# Minibinder variants against a Campylobacter Mrr domain protein

The target is a type IV restriction endonuclease Mrr domain-containing protein from Campylobacter.

Target sequence: MELFIKACGLENFGLNLQTAKVYKEYKNIDIYITDGTKHIILENKINAGDQEAQIKRYIENIQEENNGEADICVLFLSKQGREPSDYSLSELKIEGYKILDISSNEIAKFRAISYKK

Starting binder sequence: SDEGLTPEEREEKRQRLRAMVAVEMIEAFEEADEKGMTAKQLFDEMKRRVDGLPVTDEQRAELDKLVERAKAKGLQEEAFKVLSDFLDFLNQ

Co-folded model of the target and the binder:
Amino acid sequence: MELFIKACGLENFGLNLQTAKVYKEYKNIDIYITDGTKHIILENKINAGDQEAQIKRYIENIQEENNGEADICVLFLSKQGREPSDYSLSELKIEGYKILDISSNEIAKFRAISYKK
Amino acid sequence: SDEGLTPEEREEKRQRLRAMVAVEMIEAFEEADEKGMTAKQLFDEMKRRVDGLPVTDEQRAELDKLVERAKAKGLQEEAFKVLSDFLDFLNQ
Repeated sequence: MELFIKACGLENFGLNLQTAKVYKEYKNIDIYITDGTKHIILENKINAGDQEAQIKRYIENIQEENNGEADICVLFLSKQGREPSDYSLSELKIEGYKILDISSNEIAKFRAISYKK
Repeated sequence: SDEGLTPEEREEKRQRLRAMVAVEMIEAFEEADEKGMTAKQLFDEMKRRVDGLPVTDEQRAELDKLVERAKAKGLQEEAFKVLSDFLDFLNQ
């Protein structure tokens, strides 16, 4: 069995640090990092519940701004490492390190990160 | 140094540093989760990663203050506030 490689880890995502920019609160995204091709959504849910269709809206807005060609990674921070609920995902679903649309096409990479201690 | 840079070049340098910091700190969050780090270990790792970046002495001192405040609370969840506050500091 192969070891799990950080498929969704930022190390392998390929963001161009020479041209990347960081935004706070861009269209309600806690922290948004992009080089124009690679797009990182960092959402912190330490003491907050999910918002209706929040993750879906973030992905759709970025894709709309990028003619459907955005490579998106969603990093979801919570105390217990939970995933976004169906309320936040709407018709999207998470399988492993991927967010899938209703046709099971990968539309973003995904990782839940916990604050365990 | 910033001497001789146009305003646009200075802004590009600032935003590049903010991007490097954000990526390093997020990678520290990922590593802490994978390895089960304590809060202290996470905060030390965040500081160690930024120490390897082209930060000024003033920027390093600010990060030290933010990290010590987070360590005093002793909760990993303070790591996001350290990242968020430091990014704001770097944008000034």

All structures and binding outcomes described here are computed, not measured.

## 1. E77->R

In the starting design, which is the first template, E77 on binder helix 4 packs against target I46 and Y115 and forms a salt bridge with target K79. With E77->R, predicted binding is much weaker, and the model finds no reliable pose. Reversing the charge probably turns an attraction to K79 into a repulsion.

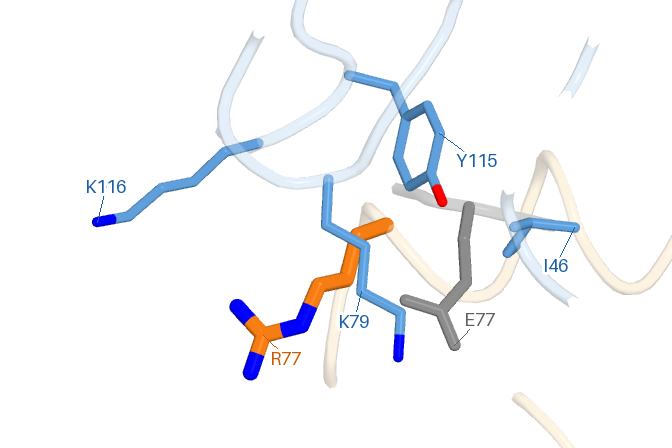
Binder mutation E77->R near target I46, K79 and Y115, with the old side chain in gray, the new one in orange and target residues in blue. The close-ups each come from a single predicted structure, whose polar contacts are dashed; only those that persist from model to model count as bonds in the text.

## 2. I26->L

I26, on binder helix 1, rests against target L42 and L75. The I26->L variant is a poorer predicted binder than the template. Leucine keeps these contacts and adds target L10, but binder E30 loses its salt bridge to target R111, and binder F80 loses contact with target L77. Moving the side-chain branch may shift the neighboring packing, even though hydrophobicity is preserved.

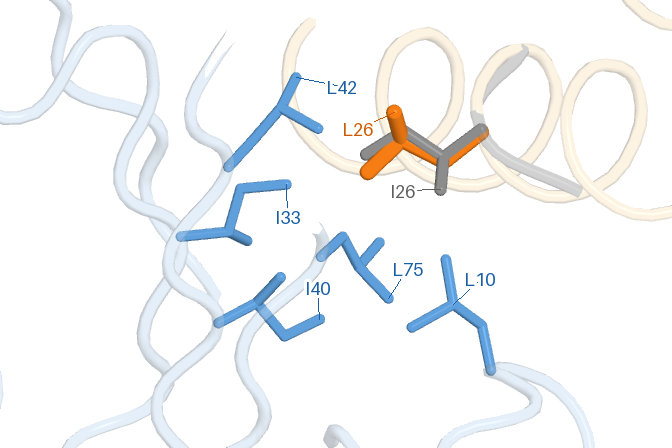
Binder mutation I26->L with target L10, L42 and L75.

## 3. M20->F

Binder M20 lies on helix 1 and only grazes target L17. M20->F is predicted to be highly damaging, leaving the binder without a well-defined placement. So slight a contact does not explain the loss, although a rigid ring may fit poorly where flexible methionine can adapt.

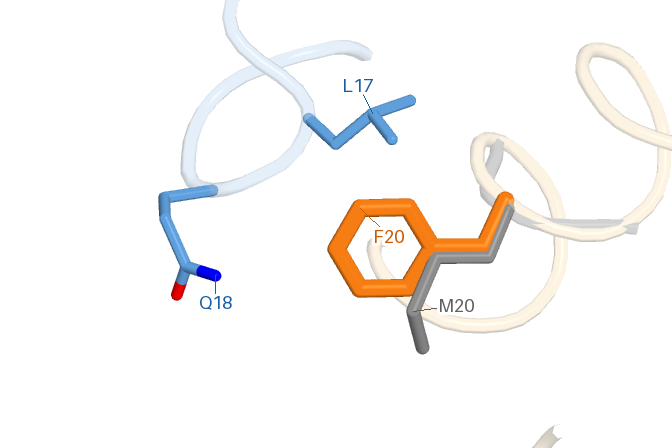
Binder mutation M20->F, overlaid on the template's pose beside target L17 and Q18.

## 4. V23->A and L87->Q

Binder V23 on helix 1 contacts target L17, and binder L87 on helix 4 contacts target V22. With V23->A and L87->Q together, the variant is far less likely to bind, by the model. No dependable pose emerges. Shrinking one side chain and making the other polar could each weaken hydrophobic packing, but their effects cannot be separated.

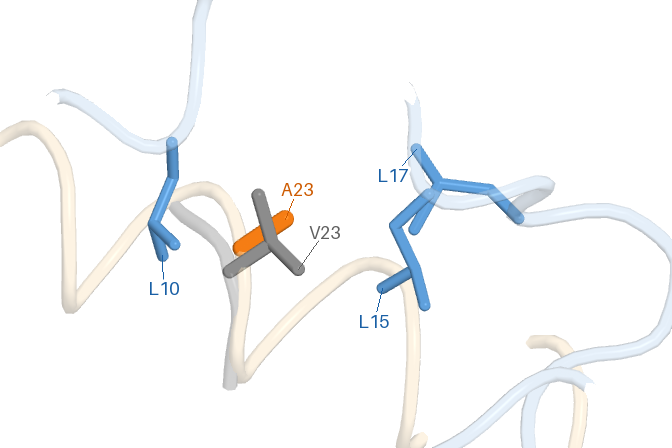
Binder mutation V23->A, overlaid on the template's pose near target L10, L15 and L17.

## 5. R16->I and F29->D

On binder helix 1, R16 lies against target Q18 and F29 against target L77. Combining R16->I with F29->D makes predicted binding much weaker, and the model cannot settle on a complex. Aspartate would place a charge against a leucine, while isoleucine lacks arginine's reach and polar tip. Either could be responsible.

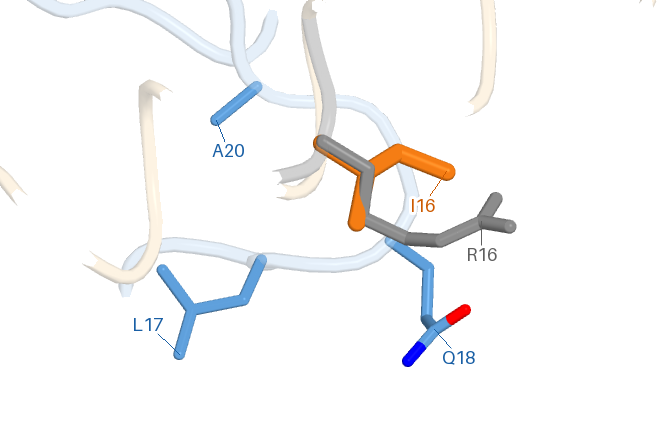
Binder mutation R16->I, overlaid on the template's pose near target L17, Q18 and A20.

## 6. R16->W and E77->P

This variant pairs R16->W, at the binder's contact with target Q18, with E77->P, at its contact with target I46, K79 and Y115. The result is a far poorer predicted binder, with no trustworthy pose. Proline removes the charge that pairs with K79 and may distort helix 4, and tryptophan may be too bulky beside Q18. Neither effect is isolated.

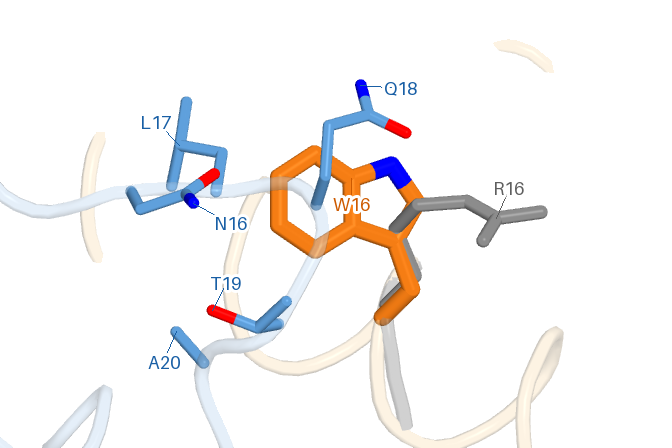
Binder mutation R16->W, overlaid on the template's pose along target N16 to A20.

## 7. F80->G

The ring of F80, on binder helix 4, packs against target D30, I31, L42, N44 and L77. Removing it through F80->G is predicted to be severely damaging, and the binder's position becomes uncertain. Glycine presumably leaves a cavity over this partly hydrophobic surface and may also loosen the helix.

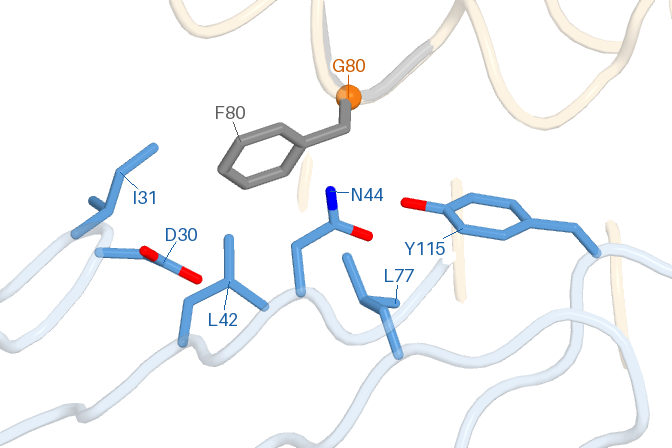
Binder mutation F80->G, overlaid on the template's pose among target D30, I31, L42, N44 and L77.

## 8. E27->M

E27, on binder helix 1, makes only marginal contact with target L10. E27->M is predicted to be tolerated, with binding about level with the template's, and it is not adopted. Methionine packs against target E11, and binder E30 gains a hydrogen bond to the backbone of target L10. These additions bring no evident benefit, perhaps because the position is peripheral.

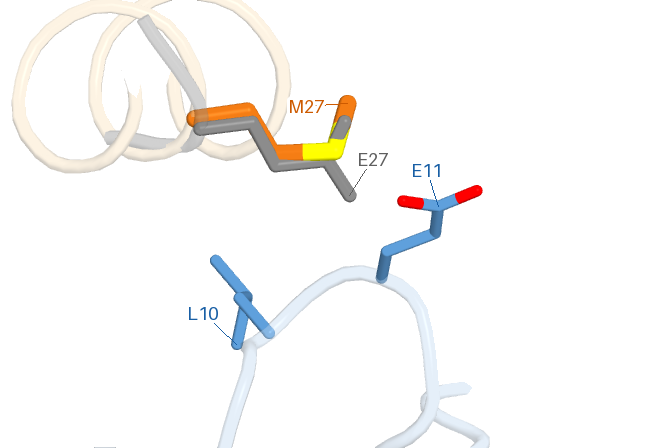
Binder mutation E27->M beside target L10 and E11.

## 9. A19->Y and V23->L

A turn apart on binder helix 1, A19 touches target A20 and V23 touches target L17. After A19->Y and V23->L, the binder is much less likely to bind, by the model, which offers no credible placement. Both mutations add bulk where small side chains already reach the target, so crowding at either site is plausible.

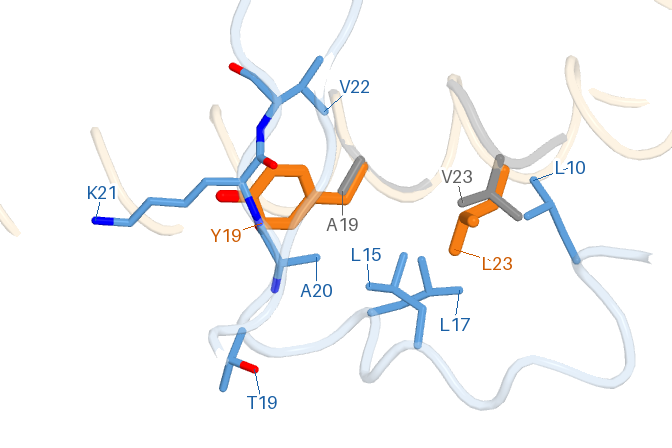
Binder mutations A19->Y and V23->L, overlaid on the template's pose near target L10, L17, A20 and V22.

## 10. F80->V

F80->V puts a small, branched hydrophobic residue in place of the binder ring that meets target D30, I31, L42, N44 and L77. Predicted binding is far weaker, and the pose is unreliable. Taken with the glycine variant, this suggests that the site needs size and reach as well as nonpolar character.

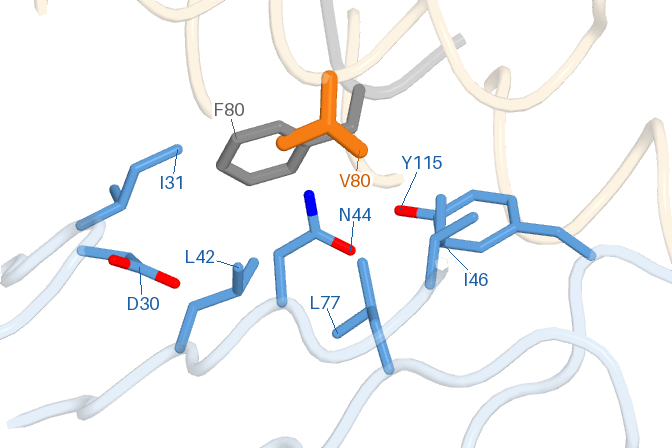
Binder mutation F80->V among target I31, L42, N44, L77 and Y115.

## 11. M20->F and A39->Y

Here M20->F accompanies A39->Y on binder helix 2. The original residues only brush target L17 and K117, respectively. The pair is predicted to be very damaging and yields no convincing complex. Because M20->F alone has a similar effect, the result shows only that tyrosine does not rescue it.

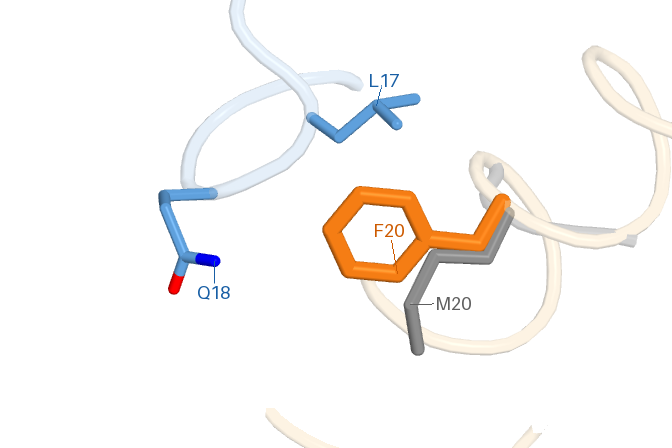
Binder mutation M20->F, overlaid on the template's pose next to target L17 and Q18.

## 12. E45->L and Q76->K

E45, on binder helix 2, has no persistent target contact. Q76, on binder helix 4, packs against target Y115 and K117 and hydrogen-bonds to the backbone of K116, while its own backbone bonds to that of K117. With E45->L and Q76->K, predicted binding is stronger, and this variant becomes the template.

L45 also makes no steady contact. K76 retains the Y115 packing and the bond to K116 but loses the K117 interactions, and binder V23 gains contact with target L10. These changes do not clearly explain the improvement. Lysine's amine suits a backbone carbonyl, and leucine might stabilize the binder's fold, but neither mutation can be credited separately.

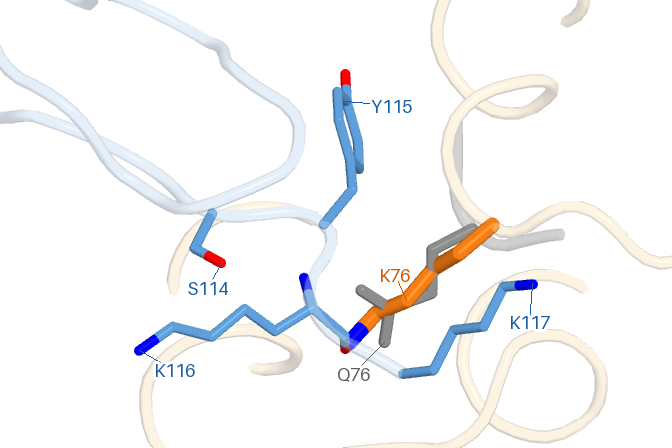
Binder mutation Q76->K beside target S114, Y115, K116 and K117.

## 13. E30->M

In the new template, E30 on binder helix 1 packs against target I5 and I113, without its original salt bridge to target R111. E30->M gives a better predicted binder and is carried forward into the template. Methionine packs against R111 and I113, and binder E27 gains a hydrogen bond to the backbone of target L10. A flexible, nonpolar side chain probably suits the isoleucine and the aliphatic stem of the arginine better than an unpaired carboxylate does.

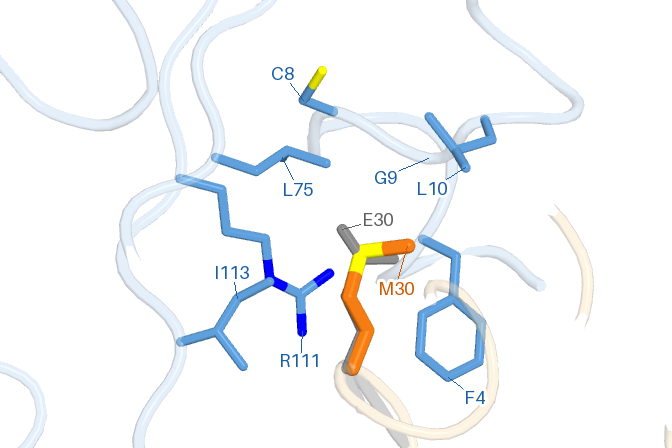
Binder mutation E30->M near target L10, L75, R111 and I113.

## 14. R18->H and E77->S

R18, on binder helix 1, hydrogen-bonds to the backbone of target V22, and binder E77 now packs against target I46 and Y115. With R18->H and E77->S, the variant is less likely to bind than the template, by the model.

H18 touches V22 without the hydrogen bond, and S77 keeps only I46. Binder A22 and F29 gain contact with target V22 and Y115, respectively, while binder D33 loses a hydrogen bond to target S114. The shorter side chains seem to give up more than the new packing restores, although the share of each is unknown.

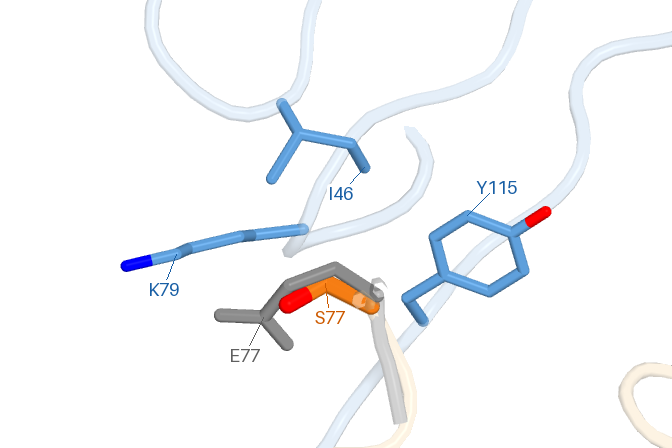
Binder mutation E77->S with target I46, K79 and Y115.

## 15. R16->V

Binder R16 still lies against target Q18, and R16->V changes it alone. Predicted binding is much weaker, with no clear docking arrangement. Valine may be too short and nonpolar for this site, and it is less favorable in a helix. The result suggests that losing arginine could also have contributed in the isoleucine and tryptophan variants.

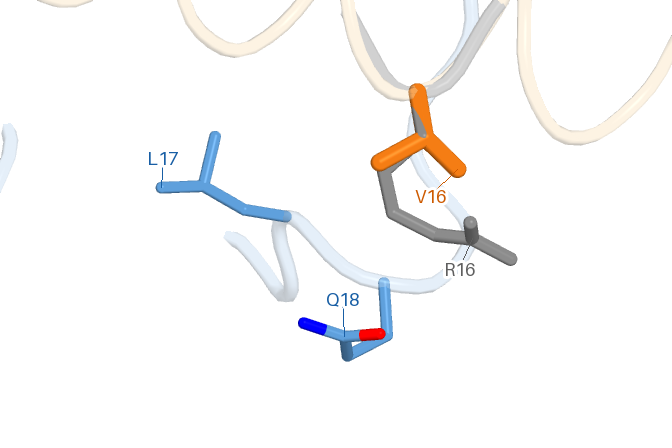
Binder mutation R16->V, overlaid on the template's pose beside target L17 and Q18.

## 16. F80->T

In this template, binder F80 contacts target I31, L42, N44 and L77. F80->T produces a much poorer predicted binder. Threonine touches target N44 and Y115 but loses I31, L42 and L77, while binder A22 gains contact with target I33. Like glycine and valine, threonine appears too small to cover the hydrophobic patch.

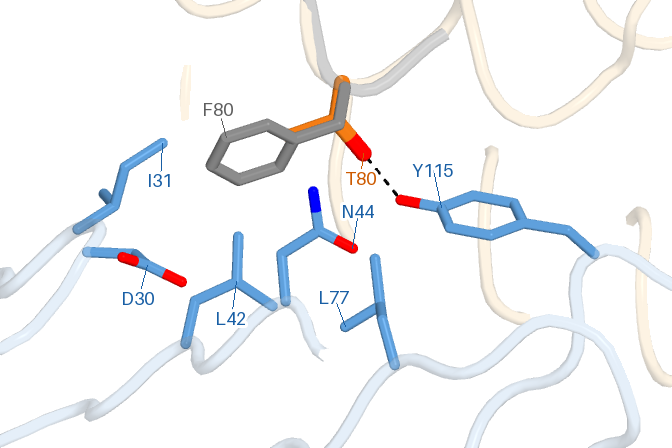
Binder mutation F80->T among target I31, L42, N44, L77 and Y115.

## 17. F29->M

F29, on binder helix 1, packs against target L77. Predicted binding is essentially unchanged by F29->M, and the template keeps phenylalanine. Methionine preserves the contact, although binder F80 no longer touches target L77. A sizable hydrophobic side chain seems sufficient here, with or without a ring.

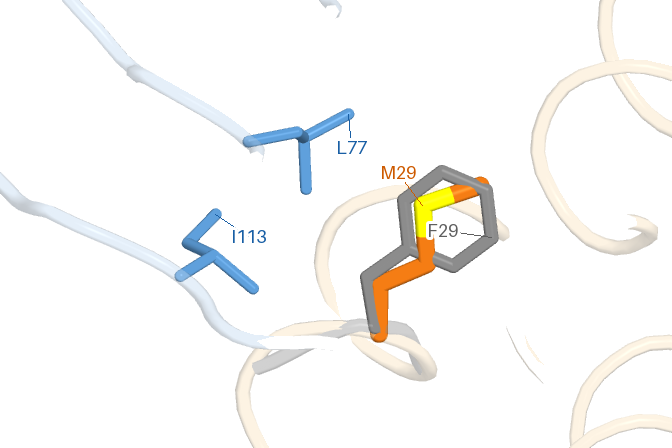
Binder mutation F29->M with target L77 and I113.

## Final design and target preferences

The best design is variant 13, which carries E30->M, E45->L and Q76->K. It is a better predicted binder than the starting design, and its interface is modelled with confidence.

Final binder sequence: SDEGLTPEEREEKRQRLRAMVAVEMIEAFMEADEKGMTAKQLFDLMKRRVDGLPVTDEQRAELDKLVERAKAKGLKEEAFKVLSDFLDFLNQ

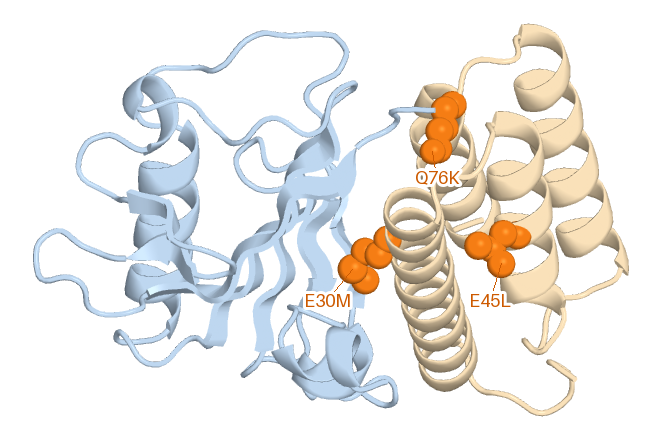
The final complex, with the target in pale blue, the binder in pale orange and side chains that differ from the start as orange spheres.

The predictions favor a hydrophobic center supplied by binder helices 1 and 4. Position 80 needs a large side chain, phenylalanine among those tried, over target I31, L42, N44 and L77. On the binder, isoleucine is preferred to leucine at 26, phenylalanine or methionine serves at 29, and methionine is favored over glutamate at 30, against target R111 and I113. Small binder residues A19 and V23 appear suitable, though they are changed only in paired mutations.

Around this center, the predictions favor keeping binder R16 against target Q18 and binder E77 by target I46 and Y115. Binder R18 and K76 bond to the target backbone, and K76 is supported only together with L45. Binder D33 bonds to target S114, and binder S84 and D88 engage target K24, but these positions are untested.

The clearest changes to avoid, by the model, are a small residue at binder position 80, arginine at 77, valine at 16 and phenylalanine at 20.